# Shaping a helical minibinder against ribonuclease VapC

The target, ribonuclease VapC from Actinomycetota: MAGDPAARRAYLDASAAVKLVLVEPESATLRAFLEPMATMSSSELLKAELVRAVRRRAEAVEWSRGRLLDKATELLDVMDLFTLDGAVFSLAGHLDPVSVRALDALHVATALQVAPLRAFVSYDRRQLDAARRAGLSTVSPGAEAA

The starting minibinder, 82 residues long: MLELLDPIEEEFDKESDVPDLTLEEKLELYVEFYFLLREVYEEVSKSASEEELEKLDEKYERIEDKIDKKMQEAMKLMAEEQ

Backbone model:
Amino acid sequence: MAGDPAARRAYLDASAAVKLVLVEPESATLRAFLEPMATMSSSELLKAELVRAVRRRAEAVEWSRGRLLDKATELLDVMDLFTLDGAVFSLAGHLDPVSVRALDALHVATALQVAPLRAFVSYDRRQLDAARRAGLSTVSPGAEAA
Amino acid sequence: MLELLDPIEEEFDKESDVPDLTLEEKLELYVEFYFLLREVYEEVSKSASEEELEKLDEKYERIEDKIDKKMQEAMKLMAEEQ
């Protein structure tokens, strides 16, 4: 009864999703954290954000751009991506705007409407701060170790 | 090759402040420009040298920032209407 893993959802922003496409220090811990989740969710914004995040990181790992884009597409195909609508836009406008870019606020607003949400997964400090202020349960698997 | 992003920015500048659109319509339009910017960036970057990529990234980020600011403004106004 405590914890129903079959009903659990994780929401990922681009900083988290990129670690599922590339092999980074946190990737193994992140994959282990996500294993019991029923779904991985995000905003349709991730389609645009993930491609660029992967490309910028590809220079460091010397993989072909085509291979990395294929991996990103495969990830996006298995995620539940939620569209933006007026309710999401309005909710994002109520969030703390001082430290939050519009795209970050849209992720938080989308996550607030994806219920039940077990975890908001990010490695970006501004994104995490916005999600935490909104009452979401935030995690950065592998980044708390050391 | 950097100039291939210019039409997107020019069209965004023309369309972003047209008074005929509701705030939600503006936000939908801004999101469409964001996706278009990404698609064109992706295509252009396929043939860019490392030096060209650095300049392309700077231009992409500047245009993305412009779109982001308009989205923030519209979202705040939309929230105030509720």

The binder lays its second and third helices across a largely helical face of VapC. At one end of the site are target A48 and R52, in the middle are target R101, A102 and L103, and at the other end is the target helix carrying G86, F89 and G93.

Every structure and binding change here comes from a computational model's assessment of each variant, not from measurement. Each variant is compared with the parent sequence, meaning the best design so far.

## The middle of the site and its flanks

D68E/M71L, both in binder helix 3, is predicted to diminish binding sharply. D68 forms a salt bridge with target R101 and a hydrogen bond to the backbone of target A102. The longer glutamate keeps the bridge but loses the hydrogen bond, while leucine only grazes the A102 that methionine lay against. Either change could loosen the fit.

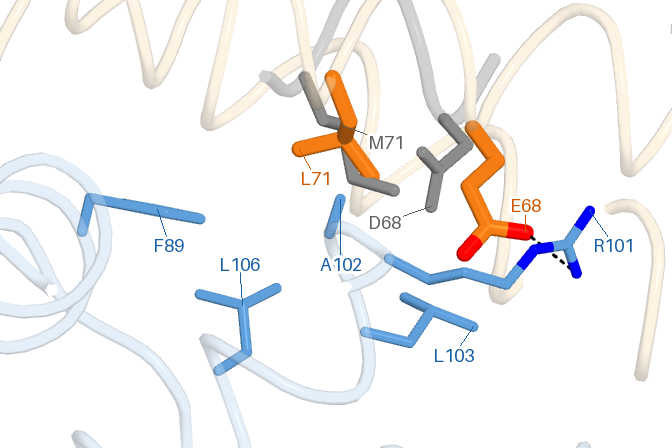
D68E/M71L near target R101, A102 and L103, with old side chains in gray, new ones in orange and target residues in blue. These views use one predicted model apiece and draw its polar contacts as dashes; only those that persist from model to model count as bonds in the text.

For M75Y/M78L, the predicted effect is strongly negative. In the parent sequence, M75 nestles against target A92, A102 and L106, and M78 covers target G86 and F89. The variant cannot be placed reliably, so its contacts are unknown. A rigid tyrosine ring may not fit where flexible methionine does.

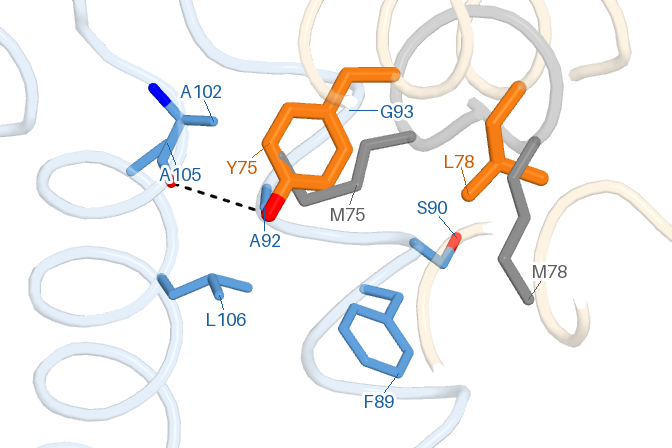
M75Y/M78L beside target F89, A92, A102 and L106.

L27A/F35H/E42D, all in helix 2, has a negative predicted effect. Alanine still reaches target F89, and D42 settles against target V51. Histidine, however, gives up the phenylalanine's contacts with target L45 and A48 and merely brushes target E44. Reduced nonpolar coverage is a plausible cost.

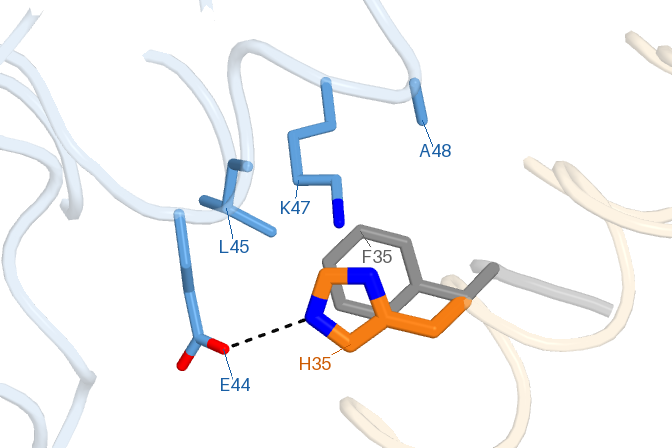
F35H near target E44, L45 and A48.

E61D/K76R is predicted to boost binding greatly. The shorter acid at 61 retains the salt bridge to target R52. Where lysine hardly reached target G93, arginine hydrogen-bonds to the backbone of target G93, L95, P97 and V98, as its broad guanidinium group is well equipped to do. The two contributions cannot be separated, and both mutations enter the parent sequence.

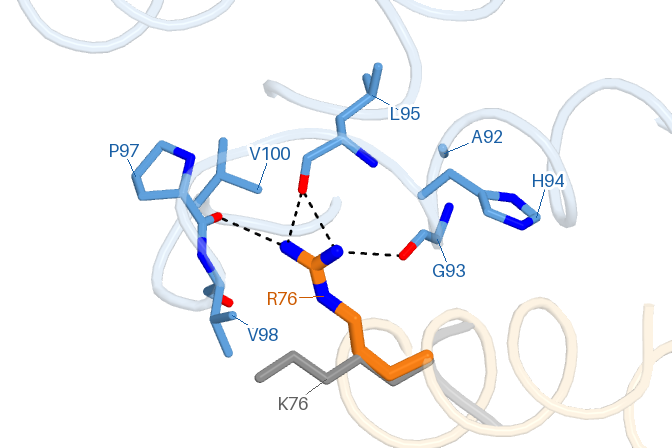
K76R beside target G93, L95, P97 and V98.

## Acidic residues and backbone contacts

With D61A/E64A, the predicted effect is strongly negative. The alanines remove salt bridges to target R52 and R101, respectively, along with E64's contact with target L103. Binder D57 also loses its bridge to R52. These arginines appear to need acidic partners.

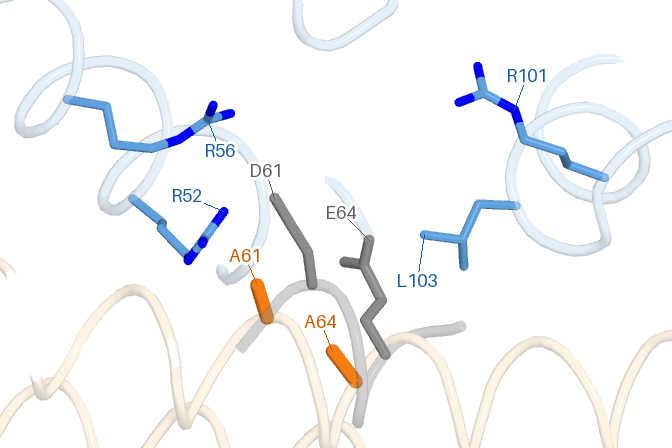
D61A/E64A facing target R52, R56, R101 and L103.

D65E/R76A is also expected to diminish binding substantially. Glutamate fails to keep D65's salt bridge to target R101, and alanine cannot make R76's backbone hydrogen bonds. Neither new residue holds a steady contact. Preserving a charge, as at 65, does not ensure that it reaches its partner.

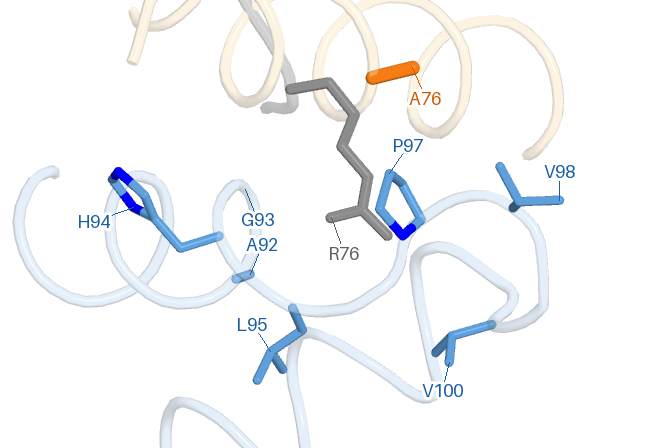
R76A near target G93, L95, P97 and V98.

E24L/V31I/D68N brings a large predicted loss of binding. Leucine trades a hydrogen bond to the target G86 backbone for contact with target F89, and isoleucine touches target L84 and F89 as valine did. Neutral N68 keeps the hydrogen bond to target A102 but loses both the one to L103 and the R101 salt bridge, making it a likely contributor.

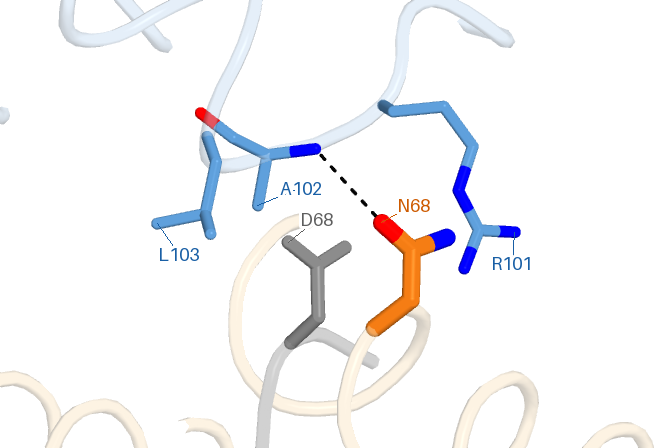
D68N beside target R101, A102 and L103.

The predicted effect of L27F/Y34L/M71H is strongly negative. These mutations disturb three nonpolar contacts at once: L27 with target F89, Y34 with target L45, A48 and L103, and M71 with target A102 and L103. No dependable binding arrangement emerges, so the cause cannot be localized.

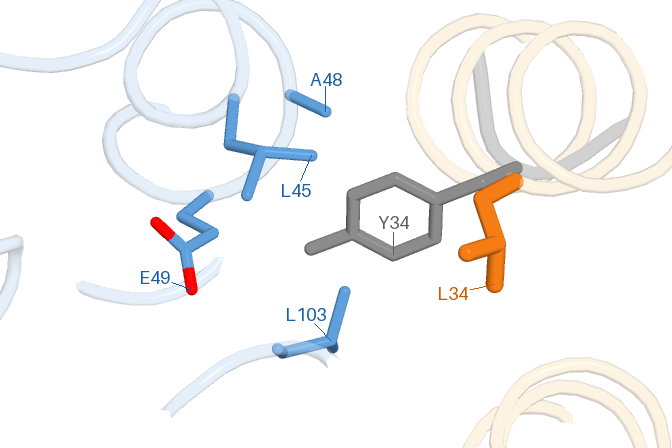
Y34L near target L45, A48, E49 and L103, with the variant overlaid on the parent's pose.

L53M/R76Y leaves predicted binding about the same. Methionine rests against target R55 as leucine did, while tyrosine loses the arginine's hydrogen bonds and only skims target G93. New contacts elsewhere, including a hydrogen bond from binder S45 to target W63, may compensate. The R76 network thus appears dispensable in some settings. The parent sequence is retained.

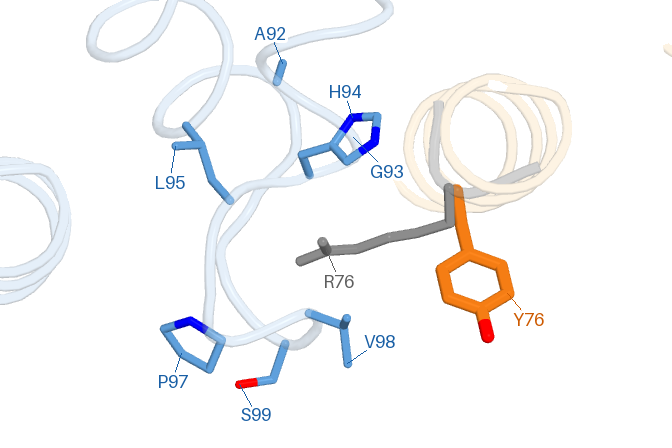
R76Y near target G93, L95, P97 and V98.

## The surface around target A48 and V51

For R38Y/D68E, the predicted effect is roughly neutral, and neither mutation is kept. Tyrosine replaces a hydrogen bond to the target K47 backbone with broader contact across target K47, A48 and V51. E68 loses the aspartate's salt bridge and hydrogen bonds, touching only target L103. A gain at 38 may offset a loss at 68.

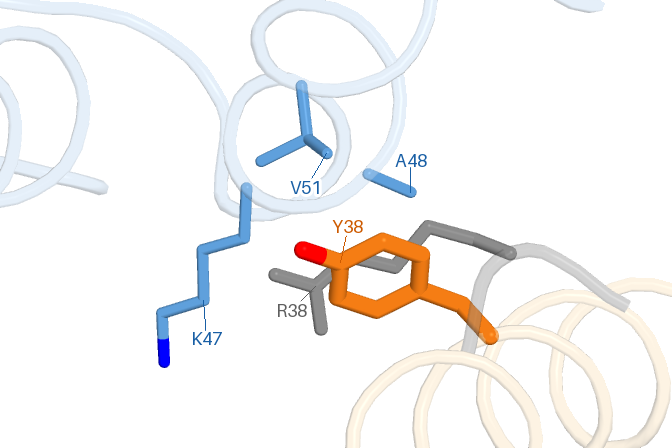
R38Y against target K47, A48 and V51.

R38W/D61N is predicted to diminish binding severely. Tryptophan also covers target A48 and V51, but binder E42 loses its contact with V51. Asparagine reduces the salt bridge with target R52 to a hydrogen bond. The ring's bulk, the missing charge or both could be responsible.

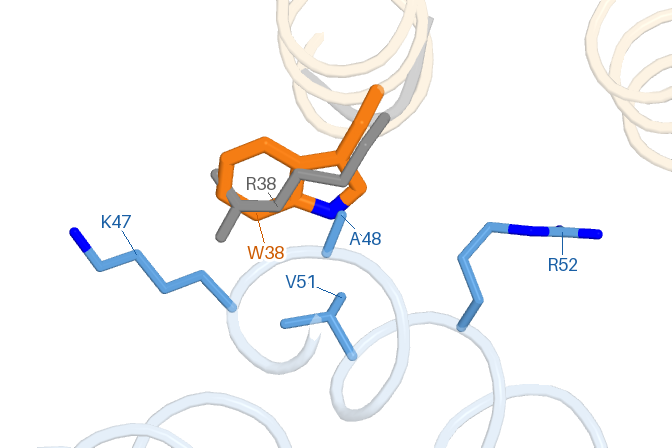
R38W near target K47, A48, V51 and R52.

R38V/E42D has a positive predicted effect. Valine gives up the hydrogen bond to target K47 but fits against target A48 and V51, a compact nonpolar group on a small nonpolar patch. D42 stays against V51 and adds a salt bridge to target R55. E42D earlier belonged to a weaker variant without this bridge, so its value may depend on its neighbors. Both mutations join the parent sequence.

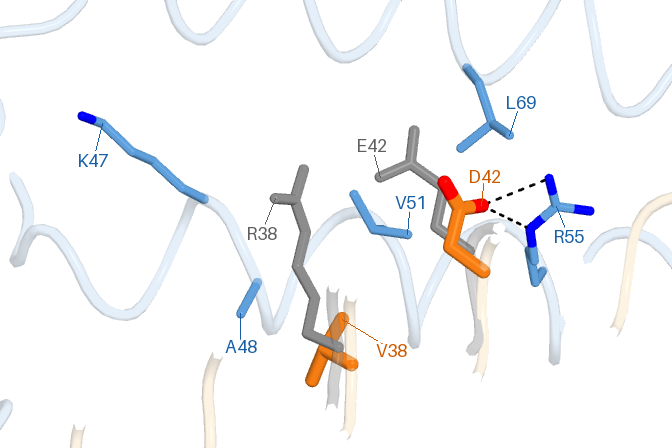
R38V/E42D beside target A48, V51 and R55.

## From the target arginines to the F89 helix

D61E/R76K/A79R is predicted to diminish binding. In the current parent sequence, D61 bridges both target R52 and R56, whereas glutamate reaches only R52. Lysine loses R76's backbone hydrogen bonds. R79 adds a hydrogen bond to the target L95 backbone and a salt bridge to target D96, apparently too little to compensate for the two reversions.

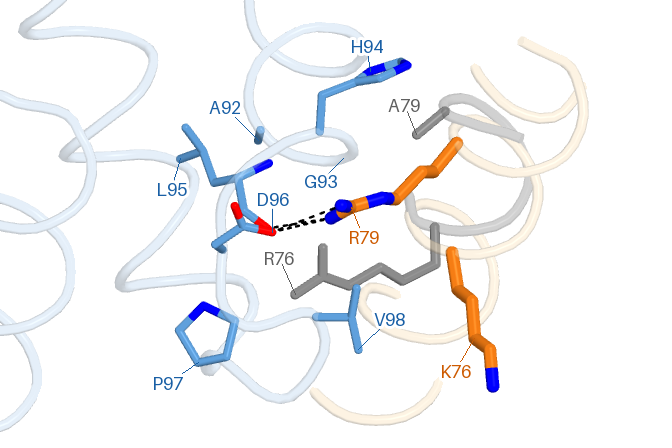
R76K/A79R near target G93, H94, L95 and D96.

The predicted effect of E64I/M78F is negative. Phenylalanine extends methionine's coverage of target F89 and S90 to G86. Isoleucine, however, loses E64's salt bridge to target R101 and its contact with target L103. The lost contacts point to position 64 as the likelier cause.

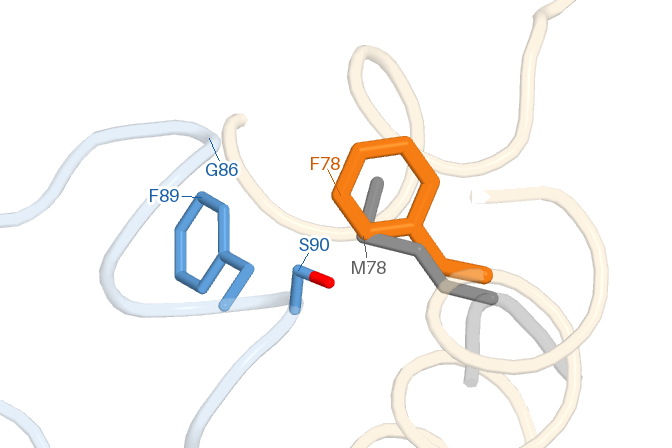
M78F against target G86, F89 and S90.

E24R/Y60F makes little difference to predicted binding and is not adopted. Arginine loses the hydrogen bond to target G86 but lies along target D85, G86 and F89. Phenylalanine sits against target R52 as tyrosine did, suggesting that the hydroxyl at 60 contributes little.

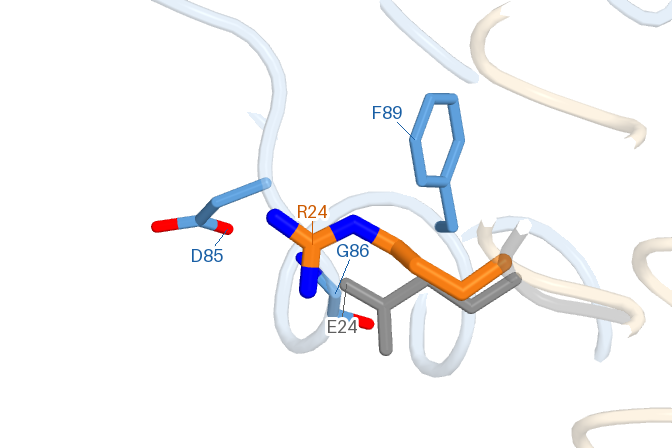
E24R beside target D85, G86 and F89.

D42S/M75E is expected to diminish binding drastically. Serine loses the salt bridge to target R55 and most of the contact with target V51. Glutamate keeps contact with target A102 but not A92 or L106. A carboxylate is probably a poor match for this nonpolar pocket, although both mutations remove interactions.

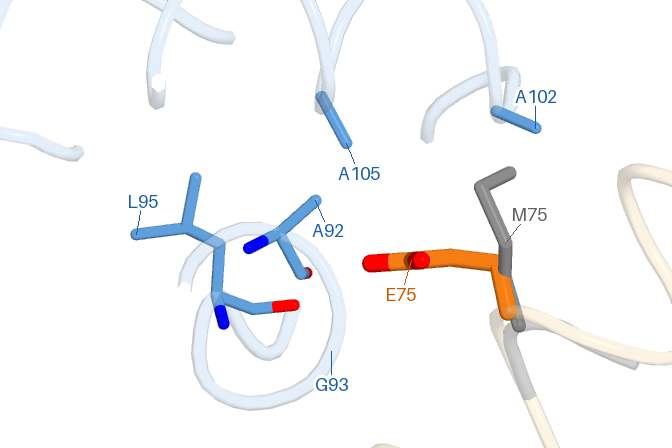
M75E near target A92, G93 and A102, with the parent binder overlaid on the variant's pose.

For L27F/D61T, the predicted effect is strongly negative. Phenylalanine reaches beyond target F89 to A102 and L106, but the binder shifts, and threonine loses the bridges to target R52 and R56. The added contacts may reflect displacement more than an improved fit.

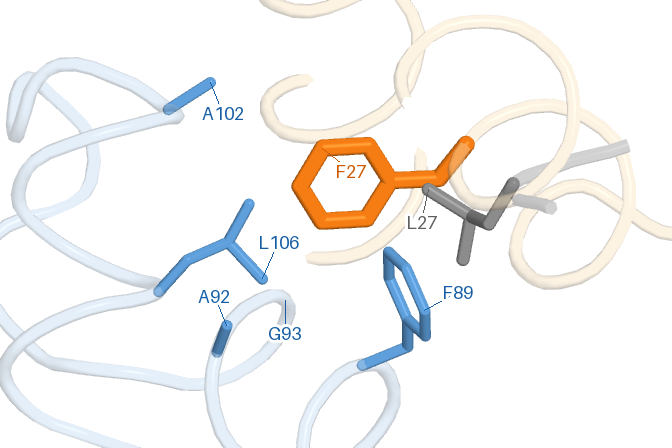
L27F near target F89, A102 and L106.

Predicted binding is essentially unchanged by E24L/A79S, so the parent sequence stands. Leucine again exchanges the target G86 hydrogen bond for contact with F89. Serine keeps alanine's contacts with target G93 and H94 and adds a hydrogen bond to the G93 backbone. This tolerance suggests that the earlier E24L/V31I/D68N loss arose mainly from its other mutations.

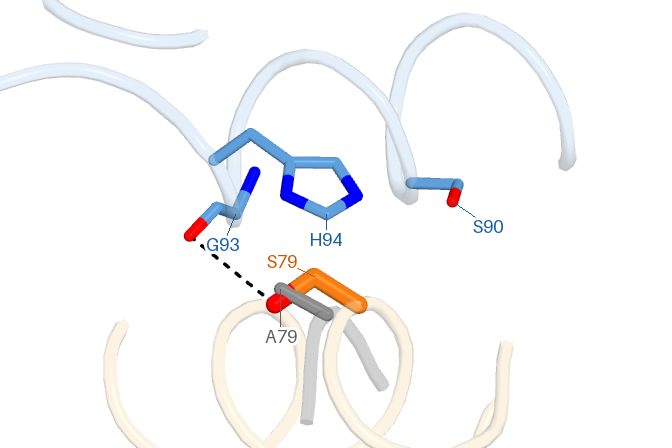
A79S beside target S90, G93 and H94.

E28H/Y60H/M78F is predicted to boost binding. H28 leans on target F89, which glutamate scarcely reached, and F78 covers target G86, F89 and S90, so F89 now has two new rings as neighbors. H60 stays against target R52 and adds a hydrogen bond to it. Unlike the earlier M78F variant, this one retains E64. No single mutation can be credited, and all three are kept.

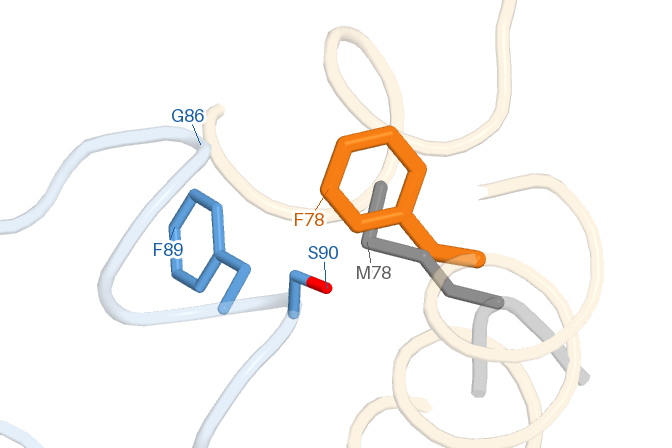
M78F next to target G86, F89 and S90.

## What the VapC surface favors

The best design overall carries E28H/R38V/E42D/Y60H/E61D/K76R/M78F. Its interface is modelled with confidence, and it is predicted to bind far better than the starting design.

Its sequence: MLELLDPIEEEFDKESDVPDLTLEEKLHLYVEFYFLLVEVYDEVSKSASEEELEKLDEKHDRIEDKIDKKMQEAMRLFAEEQ

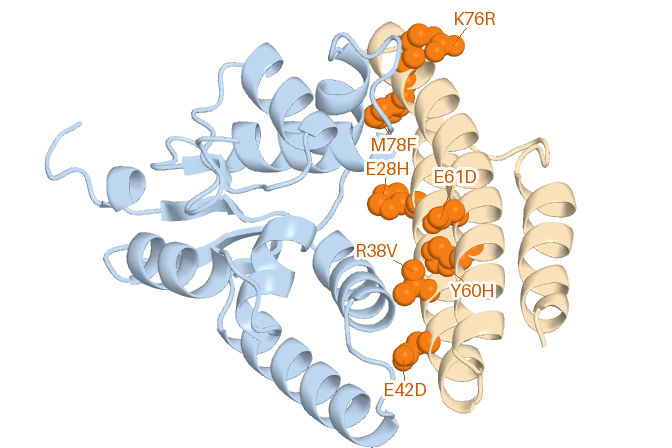
The final complex, with the target in pale blue, the binder in pale orange and side chains that differ from the start as orange spheres.

The predictions favor acidic side chains facing the target's arginines: binder D42 for R55, D57 for R52, D61 for R52 and R56, and E64, D65 and D68 for R101. Length appears to matter as well as charge. Every variant that replaces D61 fares worse, and only aspartate at 68 is seen to combine the salt bridge with backbone hydrogen bonds.

Nonpolar contacts carry the rest of the modelled interface. Binder Y34, F35 and compact V38 cover the patch formed by target L45, A48 and V51. Flexible M71 and M75 fit around target A102, and binder L27, V31, H28 and F78 surround target F89. Binder position 24 tolerates quite different side chains, and 79 accepts alanine or serine. Arginine is a reasonable choice at 76, but its role is uncertain: a tyrosine variant fares about as well, and R76 is not among the final model's contacts.

The predictions argue against removing the acids at 61 and 64, placing a charge or a bulky ring at 75, and enlarging L27 to phenylalanine. Because these mutations were always made alongside others, each preference remains an inference.